# Designing a minibinder against a DjlA domain protein

A tyrosine on the target, met by side chains from two binder helices, marks the site examined here. The target is the co-chaperone DjlA N-terminal domain-containing protein of Didymodactylos carnosus, possibly a single domain of it, and the binder is a 75-residue helical miniprotein. All structures and binding outcomes below are computed predictions, not laboratory measurements.

Target sequence: MSVTNDEHLKRITRWYYKDMWGGEYEPSTENFASLGKLLMHVAGADGELVDAERDWIIGYYSAMGAPPHIIESLKNYDPSSEDITAVLKQAAQKSKSKASIEKNTRRLLIFDGFRAASADKELHRKEKQAIYALAQKIGVDYDSVKAIEKLFKANLKWRQKGASVLTPDGIIPDFRR

Starting binder: MIYENVDELDEDELGKIAYDILKEKGLVKLTKNEFMFAVEQVDEEEALKALKAILKGFASSDEEEVKKFIEILEN

That tyrosine is Tyr142, and like every residue numbered above 75, it belongs to the target. In the starting binder, Asp12 on helix 1 hydrogen-bonds to it, while Lys16 forms a salt bridge with Asp143. Binder helix 2 brings Asn33, Met36 and Phe37 against Tyr142, then continues toward Tyr132, Gln129, Lys128 and Arg125. Each mutant is made from the best design so far and compared with it.

## 1. E34K and I72T

Together, E34K and I72T are expected to enhance affinity. Binder position 34, on helix 2, only grazes target Gln136 as either glutamate or lysine, and position 72, on helix 4, has no lasting target contact. The contacts do not explain the gain. Both mutations are carried forward.

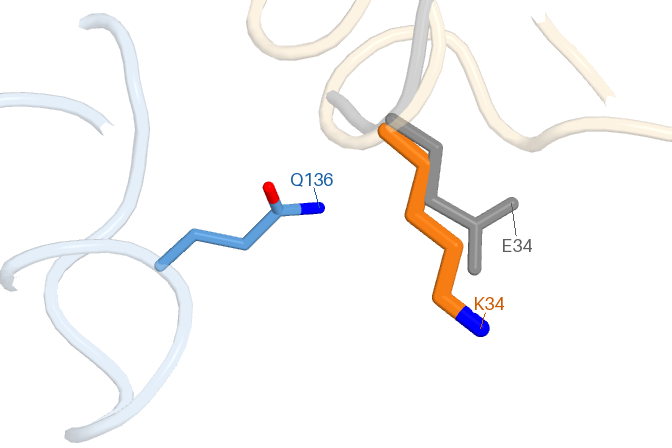
E34K beside target Gln136, with the old side chain in gray, the new one in orange and the target in blue. Each close-up shows one of several predicted models, with close polar atoms joined by dashes; a bond that most other predictions lack is treated as absent in the text.

## 2. K16N and F37H

K16N with F37H is predicted to weaken binding greatly. Before the change, binder Lys16 pairs with Asp143, and Phe37 nestles among target Tyr132, Ala135, Gln136, Asp141, Tyr142 and Val145. The mutant cannot be placed reliably on the target. Asparagine lacks the charge for a salt bridge, and histidine is smaller and more polar than phenylalanine, so either could be responsible. Neither is kept.

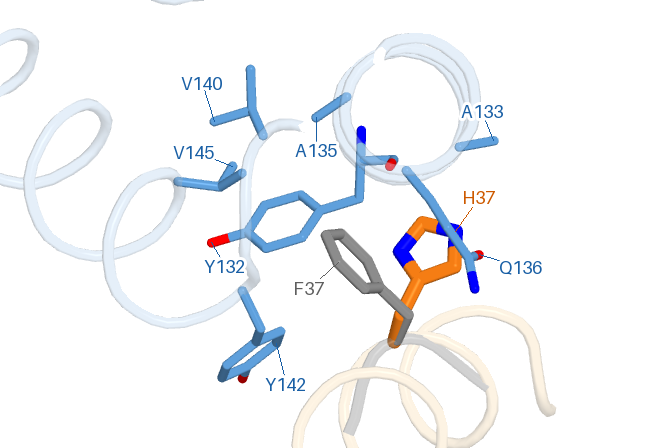
F37H, overlaid on the earlier design's pose, among target residues including Tyr132, Gln136, Tyr142 and Val145.

## 3. N33Q and F37L

Computed binding goes down sharply with N33Q and F37L. Binder Asn33 normally rests on target Asp141 and hydrogen-bonds to the Tyr142 backbone. The mutant's position is too uncertain to assign new contacts. Glutamine may be too long for that bond, and leucine may fill the Phe37 site less well than a flat ring. Both are dropped.

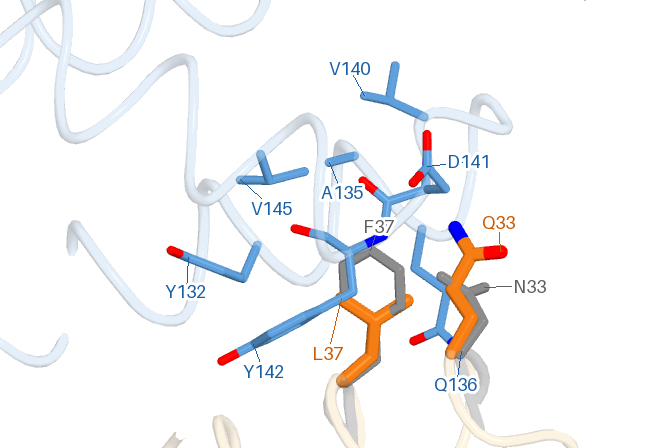
F37L and N33Q, overlaid on the earlier design's pose, near target Tyr132, Asp141 and Tyr142.

## 4. E40D and E44K

The E40D, E44K mutant is expected to reduce affinity. On binder helix 2, Asp40 still lies against Tyr132 and bonds through its backbone to Gln129, but the salt bridge to Lys128 is gone, probably because aspartate is shorter. On helix 3, Lys44 touches Arg125 as the glutamate did, now putting like charges together. Either effect could contribute, and the pair is discarded.

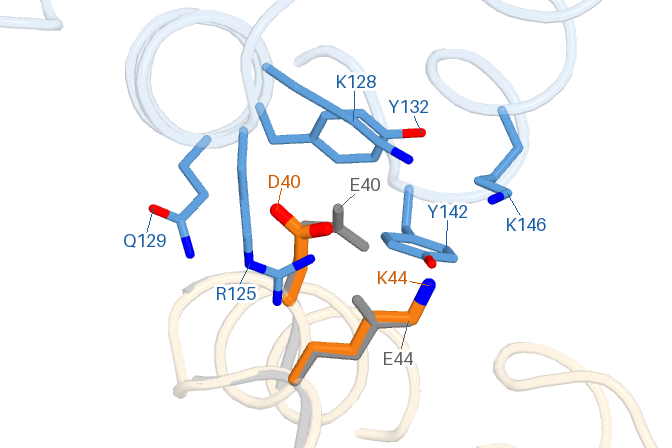
E40D and E44K with target Arg125, Lys128, Gln129 and Tyr132.

## 5. K56R and S60G

K56R with S60G is predicted to be beneficial. Neither binder position 56, on helix 3, nor position 60, in a loop, holds a steady contact with the target before or after. Glycine might ease the loop's turn, but the interface offers no explanation. Both mutations join the best design so far.

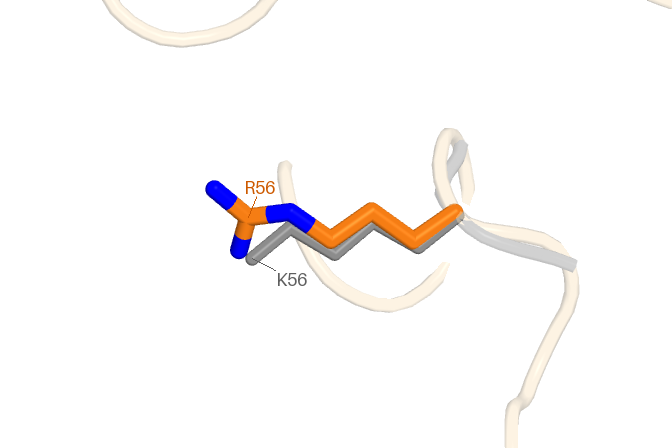
K56R on the binder, with no target residue near enough to draw.

## 6. N33S and G60S

Combining N33S with the reversion G60S is predicted to be strongly deleterious. Binder Ser33 merely brushes Tyr142, losing asparagine's hydrogen bond to the target backbone and its packing on Asp141. With glutamine also appearing in a poor mutant, asparagine's particular reach may matter. However, restoring Ser60, away from the target, could also undo some of the previous gain. Asn33 and Gly60 stay.

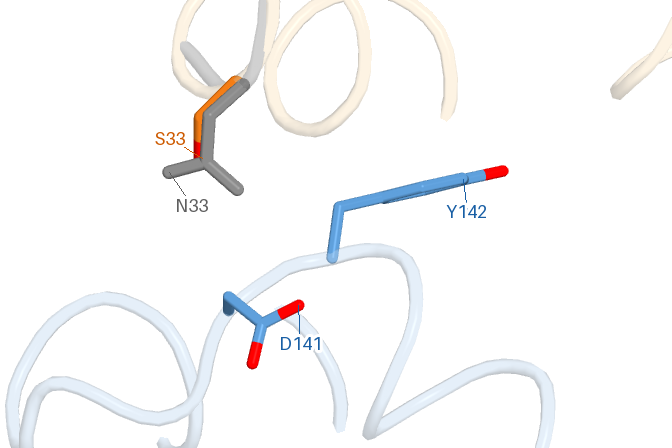
N33S next to target Asp141 and Tyr142.

## 7. M36Q and K67E

With M36Q and K67E, computed binding goes down steeply. Binder Met36 ordinarily lies against Tyr142, whereas Lys67 on helix 4 has no stable target partner. No dependable arrangement emerges for the mutant complex. A polar amide plausibly covers the tyrosine less well than methionine, though the charge reversal cannot be excluded as a cause. Both are left behind.

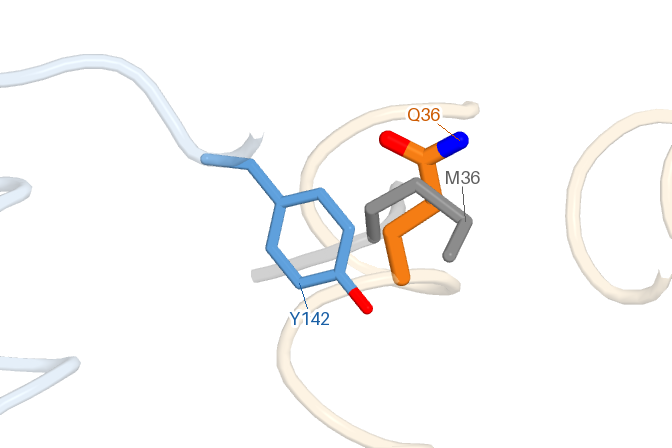
M36Q beside target Tyr142.

## 8. D12W and F37Y

D12W plus F37Y is predicted to weaken binding. Binder Trp12 gives up aspartate's hydrogen bond to Tyr142 for one to Asp143, and spreads over Tyr142, Asp143, Lys146 and Lys150. Tyr37 bonds to the Val140 backbone but loses touch with Val145. Binder Glu40 also gains a hydrogen bond to Tyr142 and a salt bridge to Lys146.

Added contacts therefore need not mean a better design. The hydroxyl may fit poorly where phenylalanine sat, or tryptophan may be too bulky. Neither is adopted.

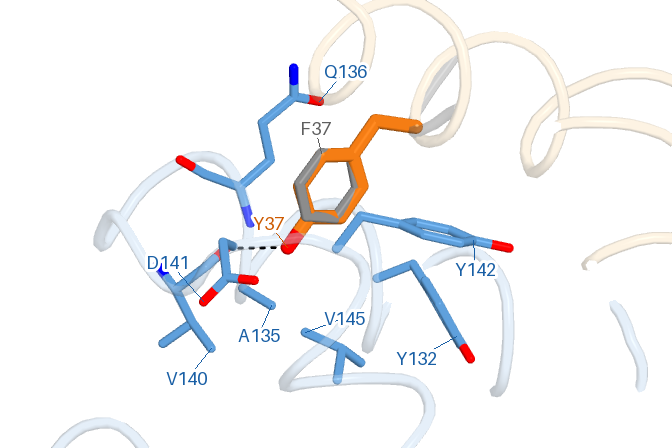
F37Y among target residues including Tyr132, Val140, Tyr142 and Val145.

## 9. E40P and E44D

E40P and E44D are expected to reduce affinity substantially. In the best design so far, binder Glu40 forms salt bridges with Arg125 and Lys128, leans on Tyr132, and bonds through its backbone to Arg125 and Gln129. Proline retains only the Gln129 bond, and neighboring Gln41 loses its own backbone bond to Gln129. Since Asp44 still meets Arg125, distortion of helix 2 by proline seems the likelier cause. The mutant is set aside.

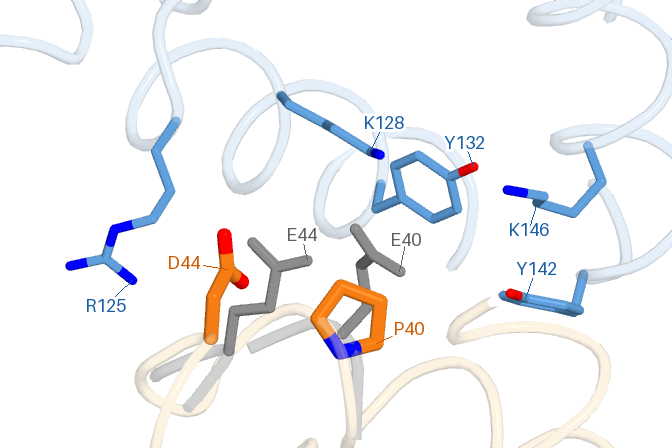
E40P and E44D with target Arg125, Lys128 and Tyr132.

## 10. V28T and E40R

V28T with E40R is predicted to be deleterious. Binder loop position 28 has no regular target contact in either form. Arg40 reaches Tyr132 and Tyr142 and hydrogen-bonds to the latter, but the salt bridges vanish and its charge sits near target Arg125, Lys128 and Lys146. Backbone bonds from position 40 to Arg125 and from Gln41 to Gln129 also disappear. Repulsion probably contributes, and neither mutation is retained.

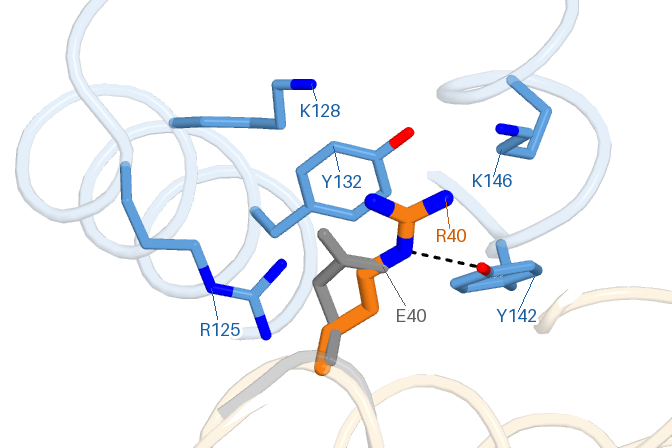
E40R near target Arg125, Lys128, Tyr132, Tyr142 and Lys146.

## 11. L9M, E40I and A59L

Computed binding goes up with L9M, E40I and A59L. Binder Ile40 forfeits the salt bridges but preserves the backbone bonds to Arg125 and Gln129, and fits against Gln129, Tyr132 and Tyr142. Nonpolar contact with the tyrosines may be worth more than charge pairs that compete with water. Loop positions 9 and 59 make no persistent target contact, although they may share the credit. All three are carried forward.

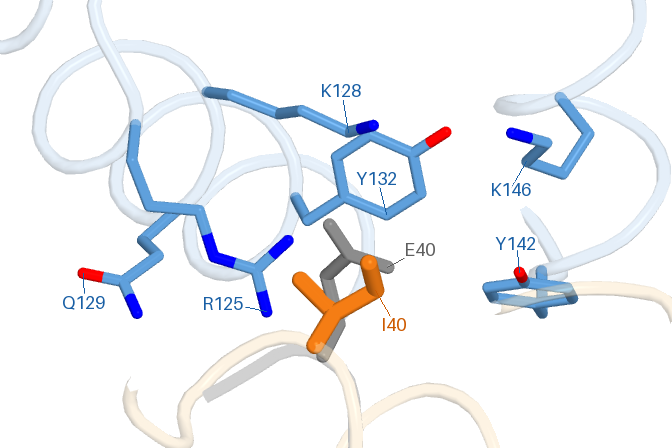
E40I with target Arg125, Gln129, Tyr132 and Tyr142.

## 12. M36L and F37A

M36L together with F37A is predicted to weaken binding severely. Binder Leu36 still rests on Tyr142, but Ala37 hardly reaches that residue and abandons the rest of phenylalanine's site. The Lys16 salt bridge and the Asn33 hydrogen bond are lost too, while Asn33 settles against Tyr142 and the Val39 backbone bonds to Arg125. This suggests that the ring holds the surrounding interface in place. Met36 and Phe37 remain.

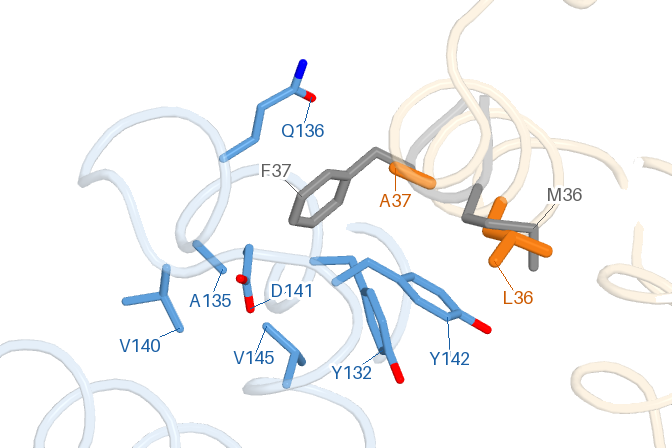
F37A and M36L facing target Tyr132, Gln136, Tyr142 and Val145.

## 13. D12S and I40K

D12S and I40K are expected to reduce affinity. Binder Ser12 stays against Tyr142 and Lys146 and removes a like-charge encounter with Asp143, but loses the hydrogen bond to Tyr142. Lys40 keeps the backbone bonds and Tyr132 contact, yet gives up packing with Gln129 and Tyr142 and brings positive charge near Arg125 and Lys146. As with arginine, repulsion is a plausible factor. Both are rejected.

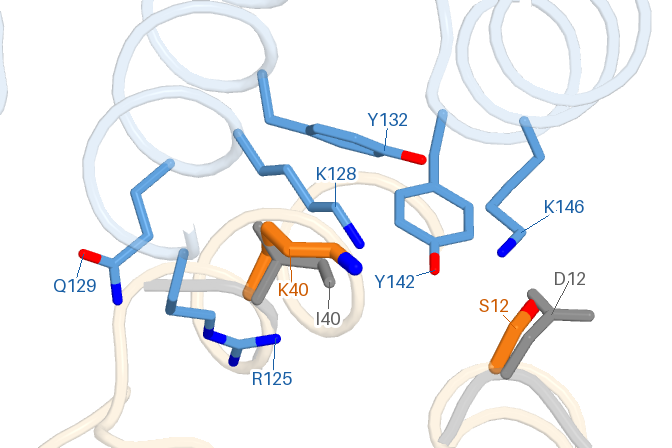
I40K and D12S near target Arg125, Tyr132, Tyr142 and Lys146.

## 14. K29S and L48I

K29S with L48I is predicted to be neutral. Binder position 29, in a loop, and position 48, on helix 3, form no sustained target contacts with either side chain, which fits the lack of change. The best design so far stays as it is.

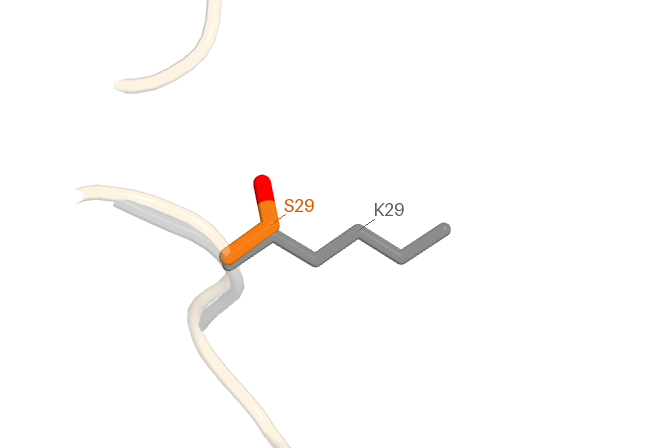
K29S on the binder, with no target residue within drawing distance.

## 15. K16H and M36D

The K16H, M36D mutant is predicted to be highly deleterious. Binder Lys16 and Met36 both touch Tyr142 beforehand, and the lysine pairs with Asp143. The mutant has no trustworthy placement. Histidine, shorter and mostly uncharged, probably cannot sustain the salt bridge, while aspartate would put a charge where methionine covered the ring. Neither goes forward.

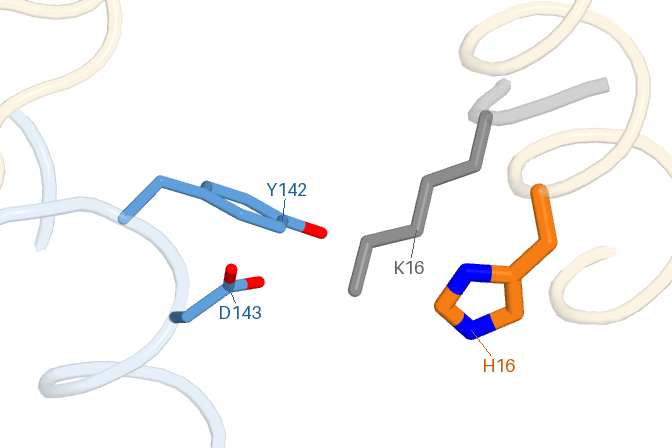
K16H, overlaid on the earlier design's pose, beside target Tyr142 and Asp143.

## 16. E11Y and V42N

Computed binding goes down markedly with E11Y and V42N. On binder helix 1, Glu11 has a salt bridge to Arg125, which tyrosine reduces to a glancing contact. The backbone bond from loop position 42 moves from Arg125 to Gln129, and the binder shifts on the target. Losing hold of Arg125 through either mutation may explain the drop. Both are discarded.

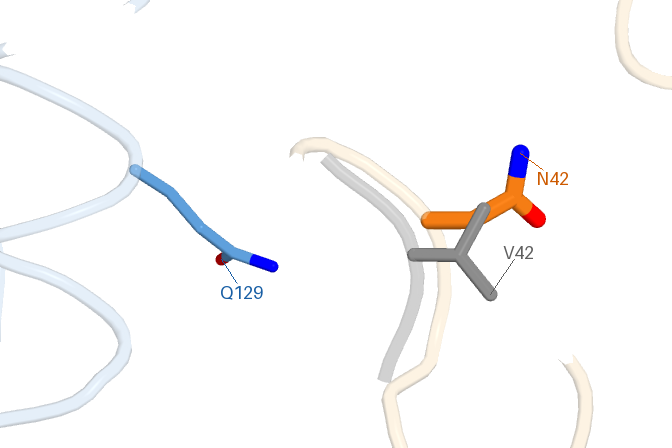
V42N next to target Gln129.

## The resulting design

Final binder: MIYENVDEMDEDELGKIAYDILKEKGLVKLTKNKFMFAVIQVDEEEALKALKAILRGFLGSDEEEVKKFIETLEN

Mutant 11 is the best overall and is predicted to bind far more strongly than the starting design, with a confidently modelled interface. It carries L9M, E34K, E40I, K56R, A59L, S60G and I72T. Of the new residues, only Ile40 makes steady target contacts.

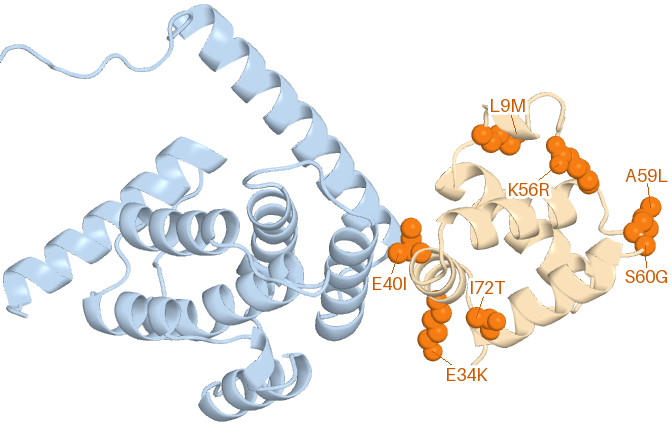
The final complex, with the target in pale blue, the binder in pale orange and side chains that differ from the start as orange spheres.

## What this target wants from a binder

The predictions favor a nonpolar center against target Tyr132 and Tyr142: phenylalanine at binder position 37, methionine at 36 and isoleucine at 40. Around it they favor Asn33 for the Tyr142 backbone, Asp12 for a hydrogen bond to that tyrosine, positive Lys16 for Asp143 and negative Glu11 for Arg125. The binder backbone from 40 to 42 is best left able to bond with Arg125 and Gln129.

They disfavor shrinking the ring at 37 or making it more polar, polar residues at 36, a different reach at 33, and proline, aspartate or positive charge at 40. Because every mutant combines mutations, these preferences for individual positions remain inferences.